# Side-chain swaps in a nanobody against a Trifolium fructosidase inhibitor-like protein

The target was the cell wall/vacuolar inhibitor of fructosidase 1-like protein from Trifolium.

Target sequence: MFRIMKDKAFDTKGKIDTLISDILPRDPFVPKAPLVECNDLYESIIVADVTRAINALQGSPDLKLAESCANDANNKANICELKFKNGDSPLTDDNSDMNDAAKLAAAIVRVSNH

Starting nanobody, numbered sequentially: QVQLVESGGGLVQAGASLRLSCAASGSISDDNIKAVGWYRQAPGKQRELVAAIYPRVRFTNYADSVKGRFTISRDRAKNMVYLQMNSLKPEDTAVYYCNFRYISGGSEYDSWGQGTQVTVSS

Backbone model:
Amino acid sequence: MFRIMKDKAFDTKGKIDTLISDILPRDPFVPKAPLVECNDLYESIIVADVTRAINALQGSPDLKLAESCANDANNKANICELKFKNGDSPLTDDNSDMNDAAKLAAAIVRVSNH
Amino acid sequence: QVQLVESGGGLVQAGASLRLSCAASGSISDDNIKAVGWYRQAPGKQRELVAAIYPRVRFTNYADSVKGRFTISRDRAKNMVYLQMNSLKPEDTAVYYCNFRYISGGSEYDSWGQGTQVTVSS
């Protein structure tokens, strides 16, 4: 149910970890603070949104909580993108994919609630 | 370990173009290449990044001073790295070094060429 959202969150977190490992040691022309902030945001997406939504859908499903988690993940991806000024984000496609995955998850939950 | 040999430097007039080449000896999967780049060092200054490719994240970046004028590229089949330098300025005068940062056998390595001199006269 939230597989696409989960997979994208983990893939993006892995890419951010690799960006930090590969870029931050020697490239002064990539903004470092936004990468660190995005790292924290995607850790939060995984722990506070993805994991919580999956748990909320087990047993007696809490569909409102699951939808809230998807919407929160979408918001956090937008916040990550906005940390990079003047379109210098190395994560634009990843944040867009995260947006799409979260919106799909929210829409599925919304339809299921009816 | 990877050995790197730069070529293509020389003396040119301001406004001219040069293409630097870097031949790499040995094959490293893109999954293990952290960065491939060009650095330069002018007399009395620290070595500075000019351009880099980060294959594991499919990202390419440039020093602000060279954006729009310089282009880094790779030919994976030939194990070559290039730096196309257009609209050269006297400020671009430096020794240019090719650099590979990579993982082999679980360890990280940092290989440099011997450098190639670029001199831009006014």

All structures and binding effects described here were computed rather than measured.

## Y54V + R56V + R101H

In the binder's CDR2, Y54 lay against target D22 and I23 and hydrogen-bonded to D27, while R56 touched target T18 and paired with D22. In CDR3, R101 met target R26 and the D22 backbone. With all three swapped, the binder was predicted to fall far short of the starting design, which remained the current lead. No reliable complex emerged, so the loss could not be apportioned.

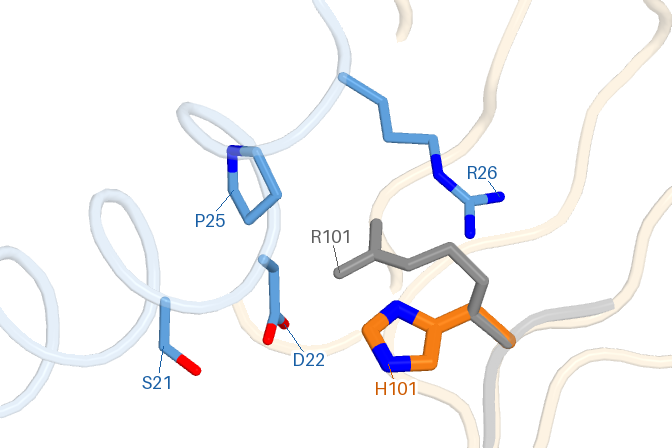
R101H overlaid on the earlier pose, with the old side chain gray, the new one orange and target residues, including D22 and R26, blue. In every panel, a dashed line is a polar contact in that particular model; some don't hold up in repeat predictions, and the text doesn't count them.

## K34R + Y54K + N61D

Binder K34, in CDR1, hydrogen-bonded to target S21, and binder Y54 and N61 both bonded to target D27. These swaps seemed to leave predicted affinity far lower. The binding mode was uncertain, although an aspartate beside target D27 might have been repelled.

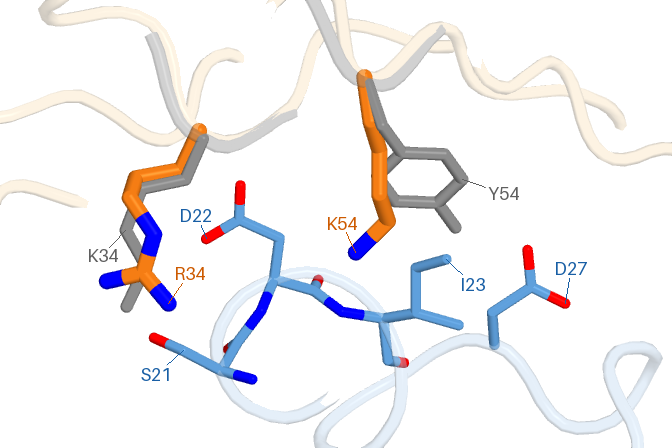
K34R + Y54K overlaid on the earlier pose, near target S21, D22 and D27.

## Y54W + R101K + D110N

This mutant altered binder Y54 and two neighbours of target R26: R101 and the salt-bridging D110. It was computed to perform far worse than the current lead. Losing the bridge may have contributed, but no dependable structure showed this.

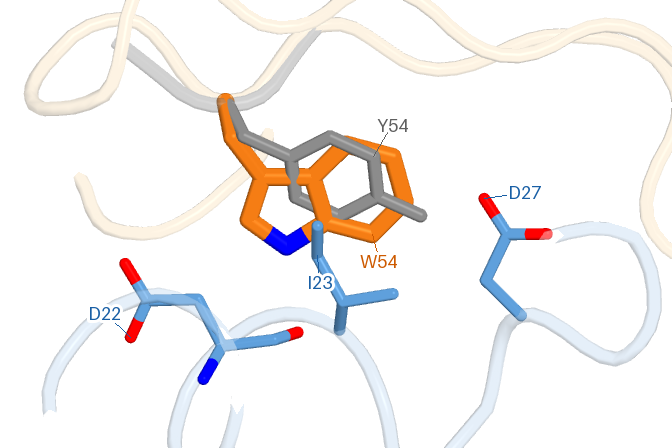
Y54W overlaid on the earlier pose, near target D22, I23 and D27.

## Y54M + F59Y + D110R

Binder F59, in CDR2, rested on target I23, V30 and P90, and was swapped along with Y54 and D110. The modelled complex was likely far looser, and its geometry doubtful. Arginine at binder position 110 could have turned attraction to target R26 into repulsion.

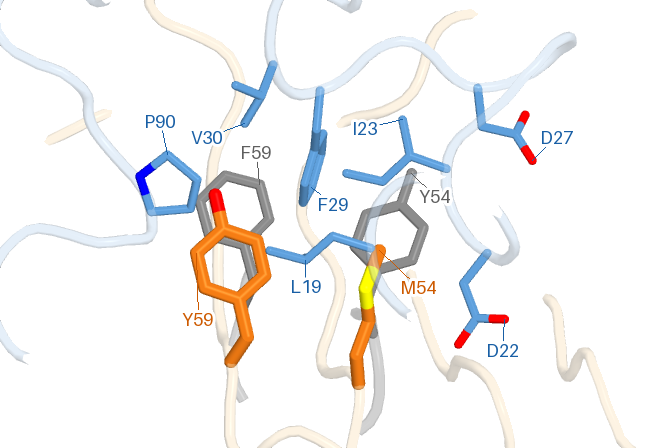
Y54M + F59Y with target I23, D27, V30 and P90.

## Y54K + V57T + F59M

Binder V57 sat against target K15, T18 and L19, forming a largely nonpolar CDR2 surface with Y54 and F59. Replacing all three sharply decreased predicted affinity. The binder could not be placed reliably, perhaps because that surface had become too polar.

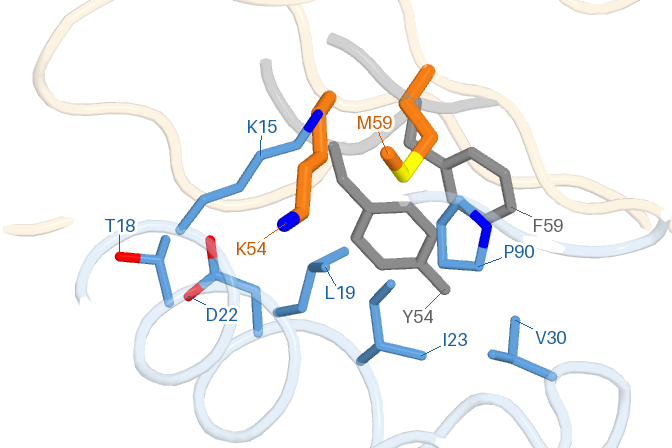
Y54K + F59M overlaid on the earlier pose, near target D22, I23, V30 and P90.

## F59S

This swap removed the binder ring that covered target I23, V30 and P90. With serine in place, the binder was predicted to underperform the current lead. S59 only grazed target K15. Binder Y54 gained contact with target F29, and binder V57 with target I23, but these apparently could not replace a large hydrophobic side chain.

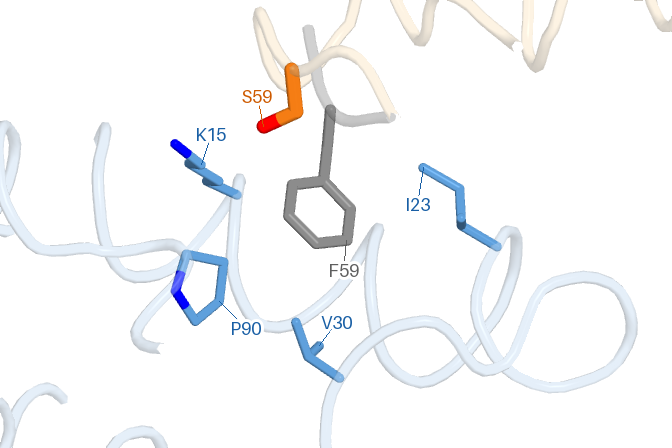
F59S with target K15, I23, V30 and P90.

## R56N + R101P + D110Y

Binder R56 and D110 formed salt bridges to target D22 and R26, respectively, and binder R101 touched both partners. The swaps appeared to leave computed affinity far lower. No trustworthy arrangement was found, though removing both bridges was a plausible cause.

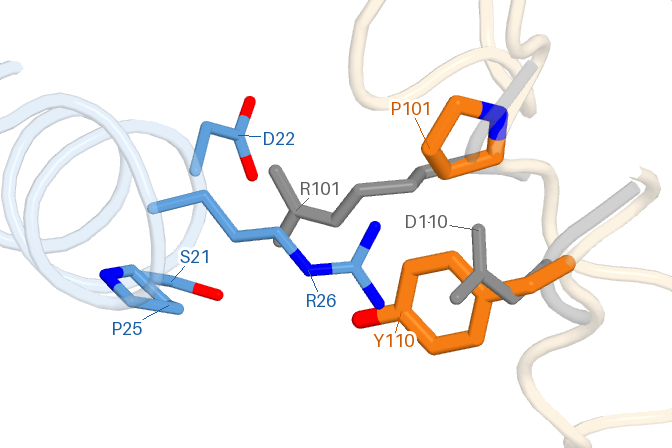
R101P + D110Y overlaid on the earlier pose, near target D22 and R26.

## R101Y

Binder R101 hydrogen-bonded to the backbone of target D22, but held its positive charge close to target R26. The tyrosine mutant was predicted to perform better and became the current lead. Y101 still lay against target R26, and the backbone of binder V57 gained a hydrogen bond to target K15. Relief of charge repulsion probably outweighed the lost bond.

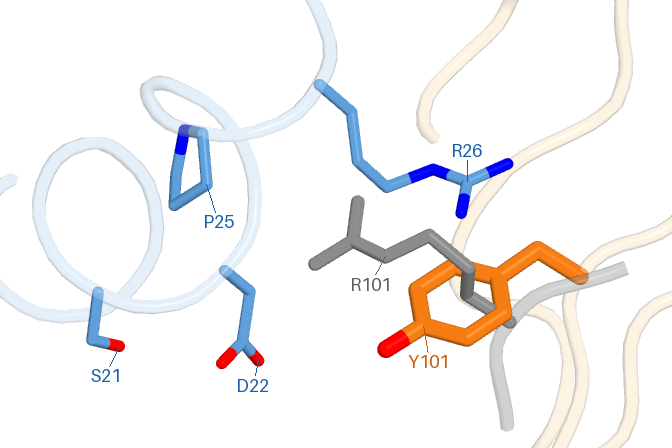
R101Y with target D22, P25 and R26.

## Y54R + V57F + D110H

Binder Y54 contacted target I23 and D27, binder V57 met target K15, T18 and L19, and binder D110 paired with target R26. The mutant complex was expected to be far looser than that of the current lead. Its structure was too uncertain to suggest which swap mattered.

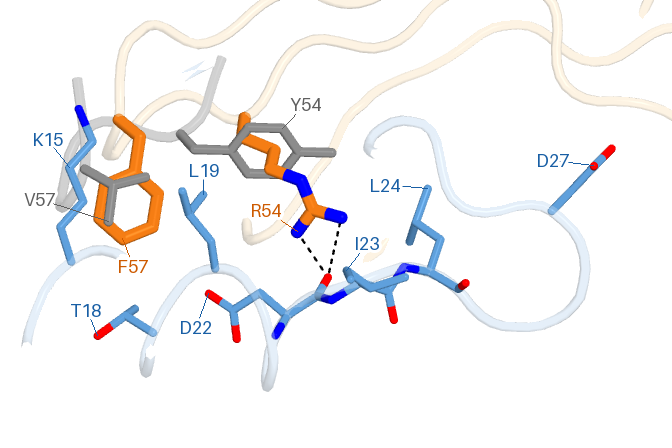
Y54R + V57F with target K15, T18, I23 and D27.

## A35S + F59W + Y101E

Binder A35, in CDR1, had no lasting contact, whereas F59 touched target V30 and P90, and Y101 touched target R26. Introducing these swaps increased predicted affinity, and all three were carried forward.

Binder W59 spread across target L19, V30, P31 and P90. Target R26 gained a salt bridge from E101, a hydrogen bond from framework Y39 and a glancing contact from S35. Binder V57 reached target I23, while binder K34 lost a salt bridge to target D22. Broader hydrophobic coverage and complementary charge may both have helped, but no swap was tested alone.

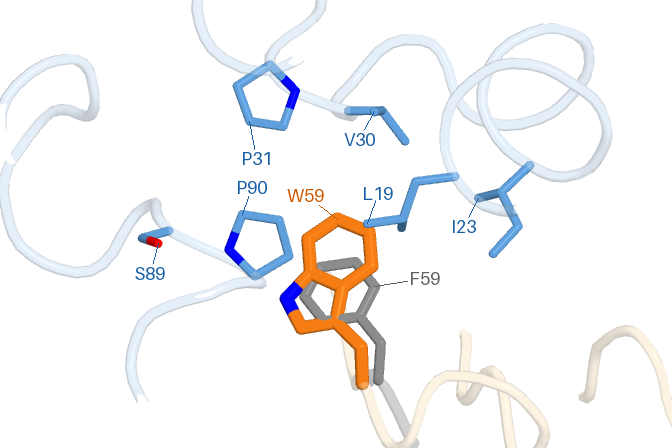
F59W with target L19, V30, P31 and P90.

## S29P + N61S + S107E

Binder S29 in CDR1 and S107 in CDR3 made no persistent contacts, while N61 in CDR2 hydrogen-bonded to target D27 and the F29 backbone. With these swaps, the binder was predicted to underperform the current lead. P29 and E107 stayed disengaged, and S61 kept only the bond to target D27. Binder contacts grew at target D22 and F29, but V57 lost its bond to target K15 and its contact with I23, and W59 left target L19, suggesting a shifted CDR2.

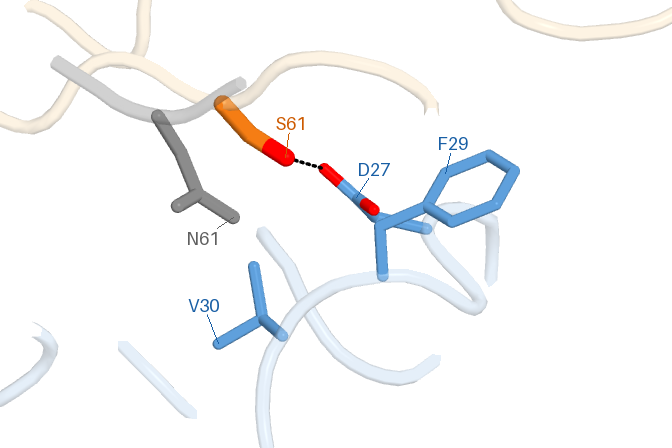
N61S with target D27, F29 and V30.

## N61S

Here binder N61, with its bonds to target D27 and F29, was swapped alone. Serine seemed to leave predicted affinity lower. The contacts changed just as in the preceding mutant, so this swap sufficed to produce them. In this setting, the shorter side chain probably could not reach the target's F29 backbone.

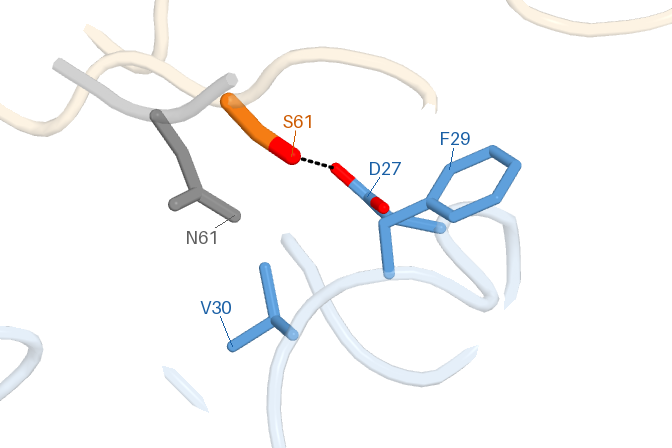
N61S beside target D27, F29 and V30.

## S35R + Y54N + N61Q

Binder S35 brushed target R26, while Y54 and N61 held target D27. The mutant was computed to perform far worse than the current lead. No convincing complex was obtained, though disturbing both partners of target D27 or adding positive charge near R26 could have been responsible.

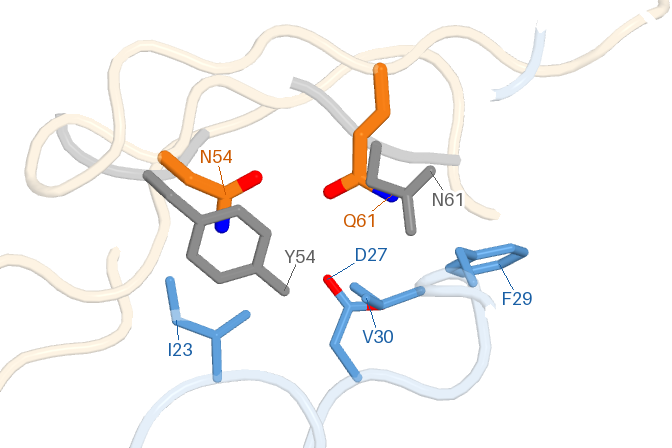
Y54N + N61Q with target I23, D27 and F29.

## S29P + R56P + N61S

Binder S29 lacked a stable contact, R56 formed a salt bridge with target D22, and N61 bonded to target D27 and F29. The modelled complex was likely tighter with these swaps, and the mutant became the current lead.

Neither proline engaged the target consistently, and S61 bonded only to target D27, so the contacts did not explain the gain. Because the other two swaps had appeared in a losing mutant, R56P was a candidate, perhaps by stiffening CDR2, but it was never isolated.

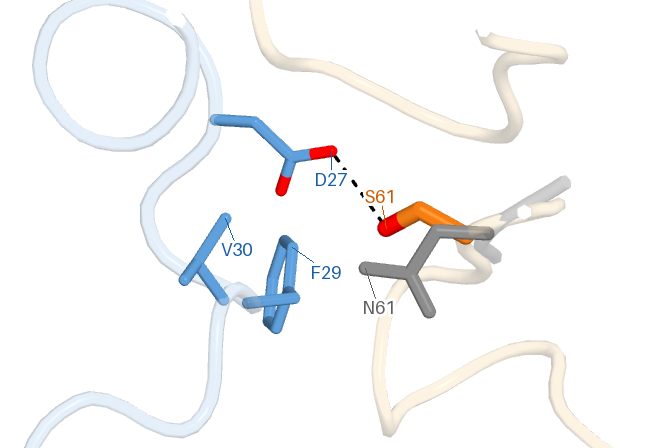
N61S alongside target D27, F29 and V30.

## Y54A

Binder Y54 lay against target I23 and D27 and hydrogen-bonded to the latter. Introducing alanine greatly decreased predicted affinity and left no credible binding mode. The tyrosine appeared to be an anchor, whose loss may have contributed to the earlier failures involving this position.

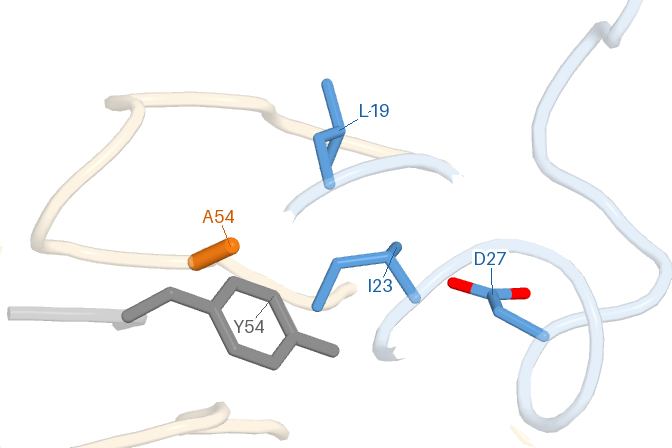
Y54A with target L19, I23 and D27.

## Y54W

The same tyrosine, over target I23 and D27, was exchanged for a larger aromatic residue. With tryptophan, the binder was predicted to trail the current lead by a wide margin. W54 retained those contacts, including the hydrogen bond, and also touched target R26. However, binder Y39 and N99 lost their hydrogen bonds to that arginine, and binder L49 replaced D64 against target F29. The larger ring may have disrupted the polar network around target R26.

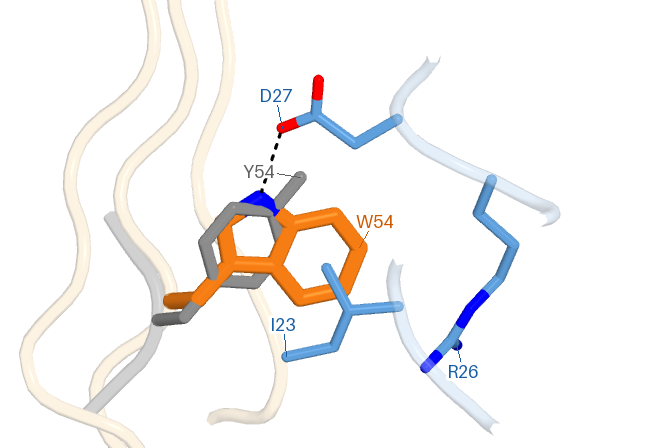
Y54W with target I23, R26 and D27.

## W59M

Binder W59 covered target L19, V30, P31 and P90. Methionine appeared to leave computed affinity lower. M59 kept only target L19 and P90, and although binder L49 gained contact with target F29, binder K67 lost its salt bridge to target D88. A flexible, narrower side chain probably filled this patch less well.

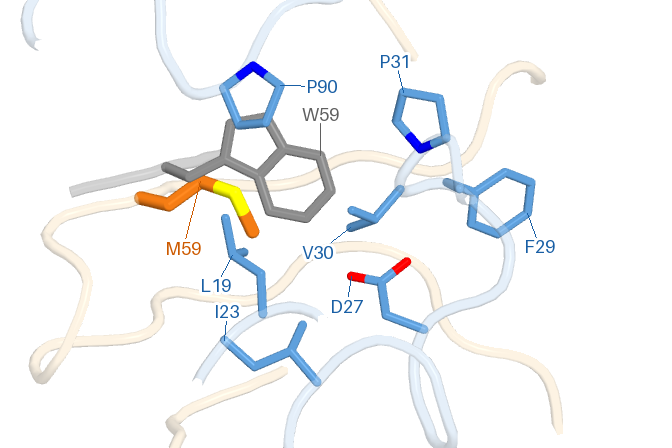
W59M with target L19, V30, P31 and P90.

## Y54T + E101A + D110P

Binder E101 and D110 both paired with target R26, and Y54 held target I23 and D27. The mutant was predicted to perform far worse than the current lead. Its placement was unresolved, plausibly because the tyrosine and both acids were gone.

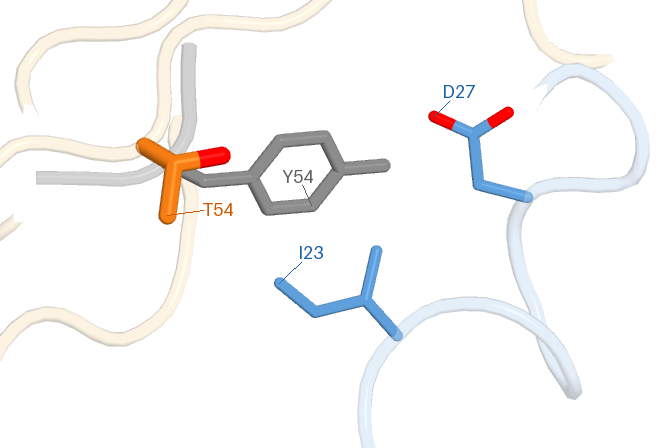
Y54T overlaid on the earlier pose, near target I23 and D27.

## S35T + Y54K + V57I

Binder S35 skimmed target R26, Y54 met target I23 and D27, and V57 touched target K15, T18 and I23. The mutant complex was expected to be far looser than that of the current lead. It had no well-defined geometry, and losing the tyrosine may have been enough to cause this.

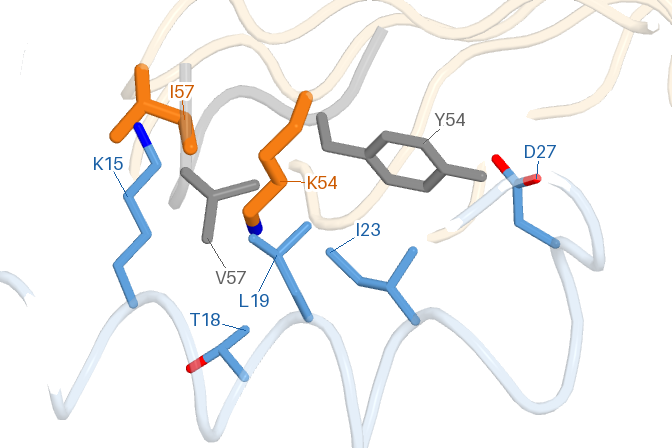
Y54K + V57I overlaid on the earlier pose, near target K15, T18, I23 and D27.

## S29P + A35S + R56P + F59W + N61S + R101E

The best design overall carried these six swaps. It had a confidently modelled interface and was predicted to bind far better than the starting nanobody.

Final sequence: QVQLVESGGGLVQAGASLRLSCAASGSIPDDNIKSVGWYRQAPGKQRELVAAIYPPVRWTSYADSVKGRFTISRDRAKNMVYLQMNSLKPEDTAVYYCNFEYISGGSEYDSWGQGTQVTVSS

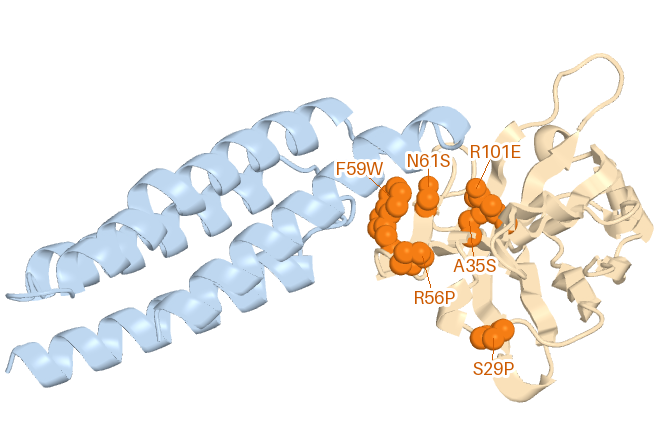
The final complex, with the target pale blue, the binder pale orange and side chains differing from the start as orange spheres.

The predictions favored a CDR2 with tyrosine at binder position 54, against target I23 and D27, and a large aromatic residue at 59, over target L19, V30, P31 and P90. Valine at 57, only ever swapped in combination, and a hydrogen-bond donor at 61 completed this surface, although serine at 61 succeeded only alongside prolines at 29 and 56. Target R26 was best accommodated by acids at binder positions 101 and 110, supported by Y39 and N99. The binder's framework added L49 against target D27, A63 and D64 against target F29, and K67 opposite target D88.

The predictions disfavored positive charge near target R26, smaller nonaromatic residues at binder position 59, and every tested replacement of Y54, even one that preserved its direct contacts.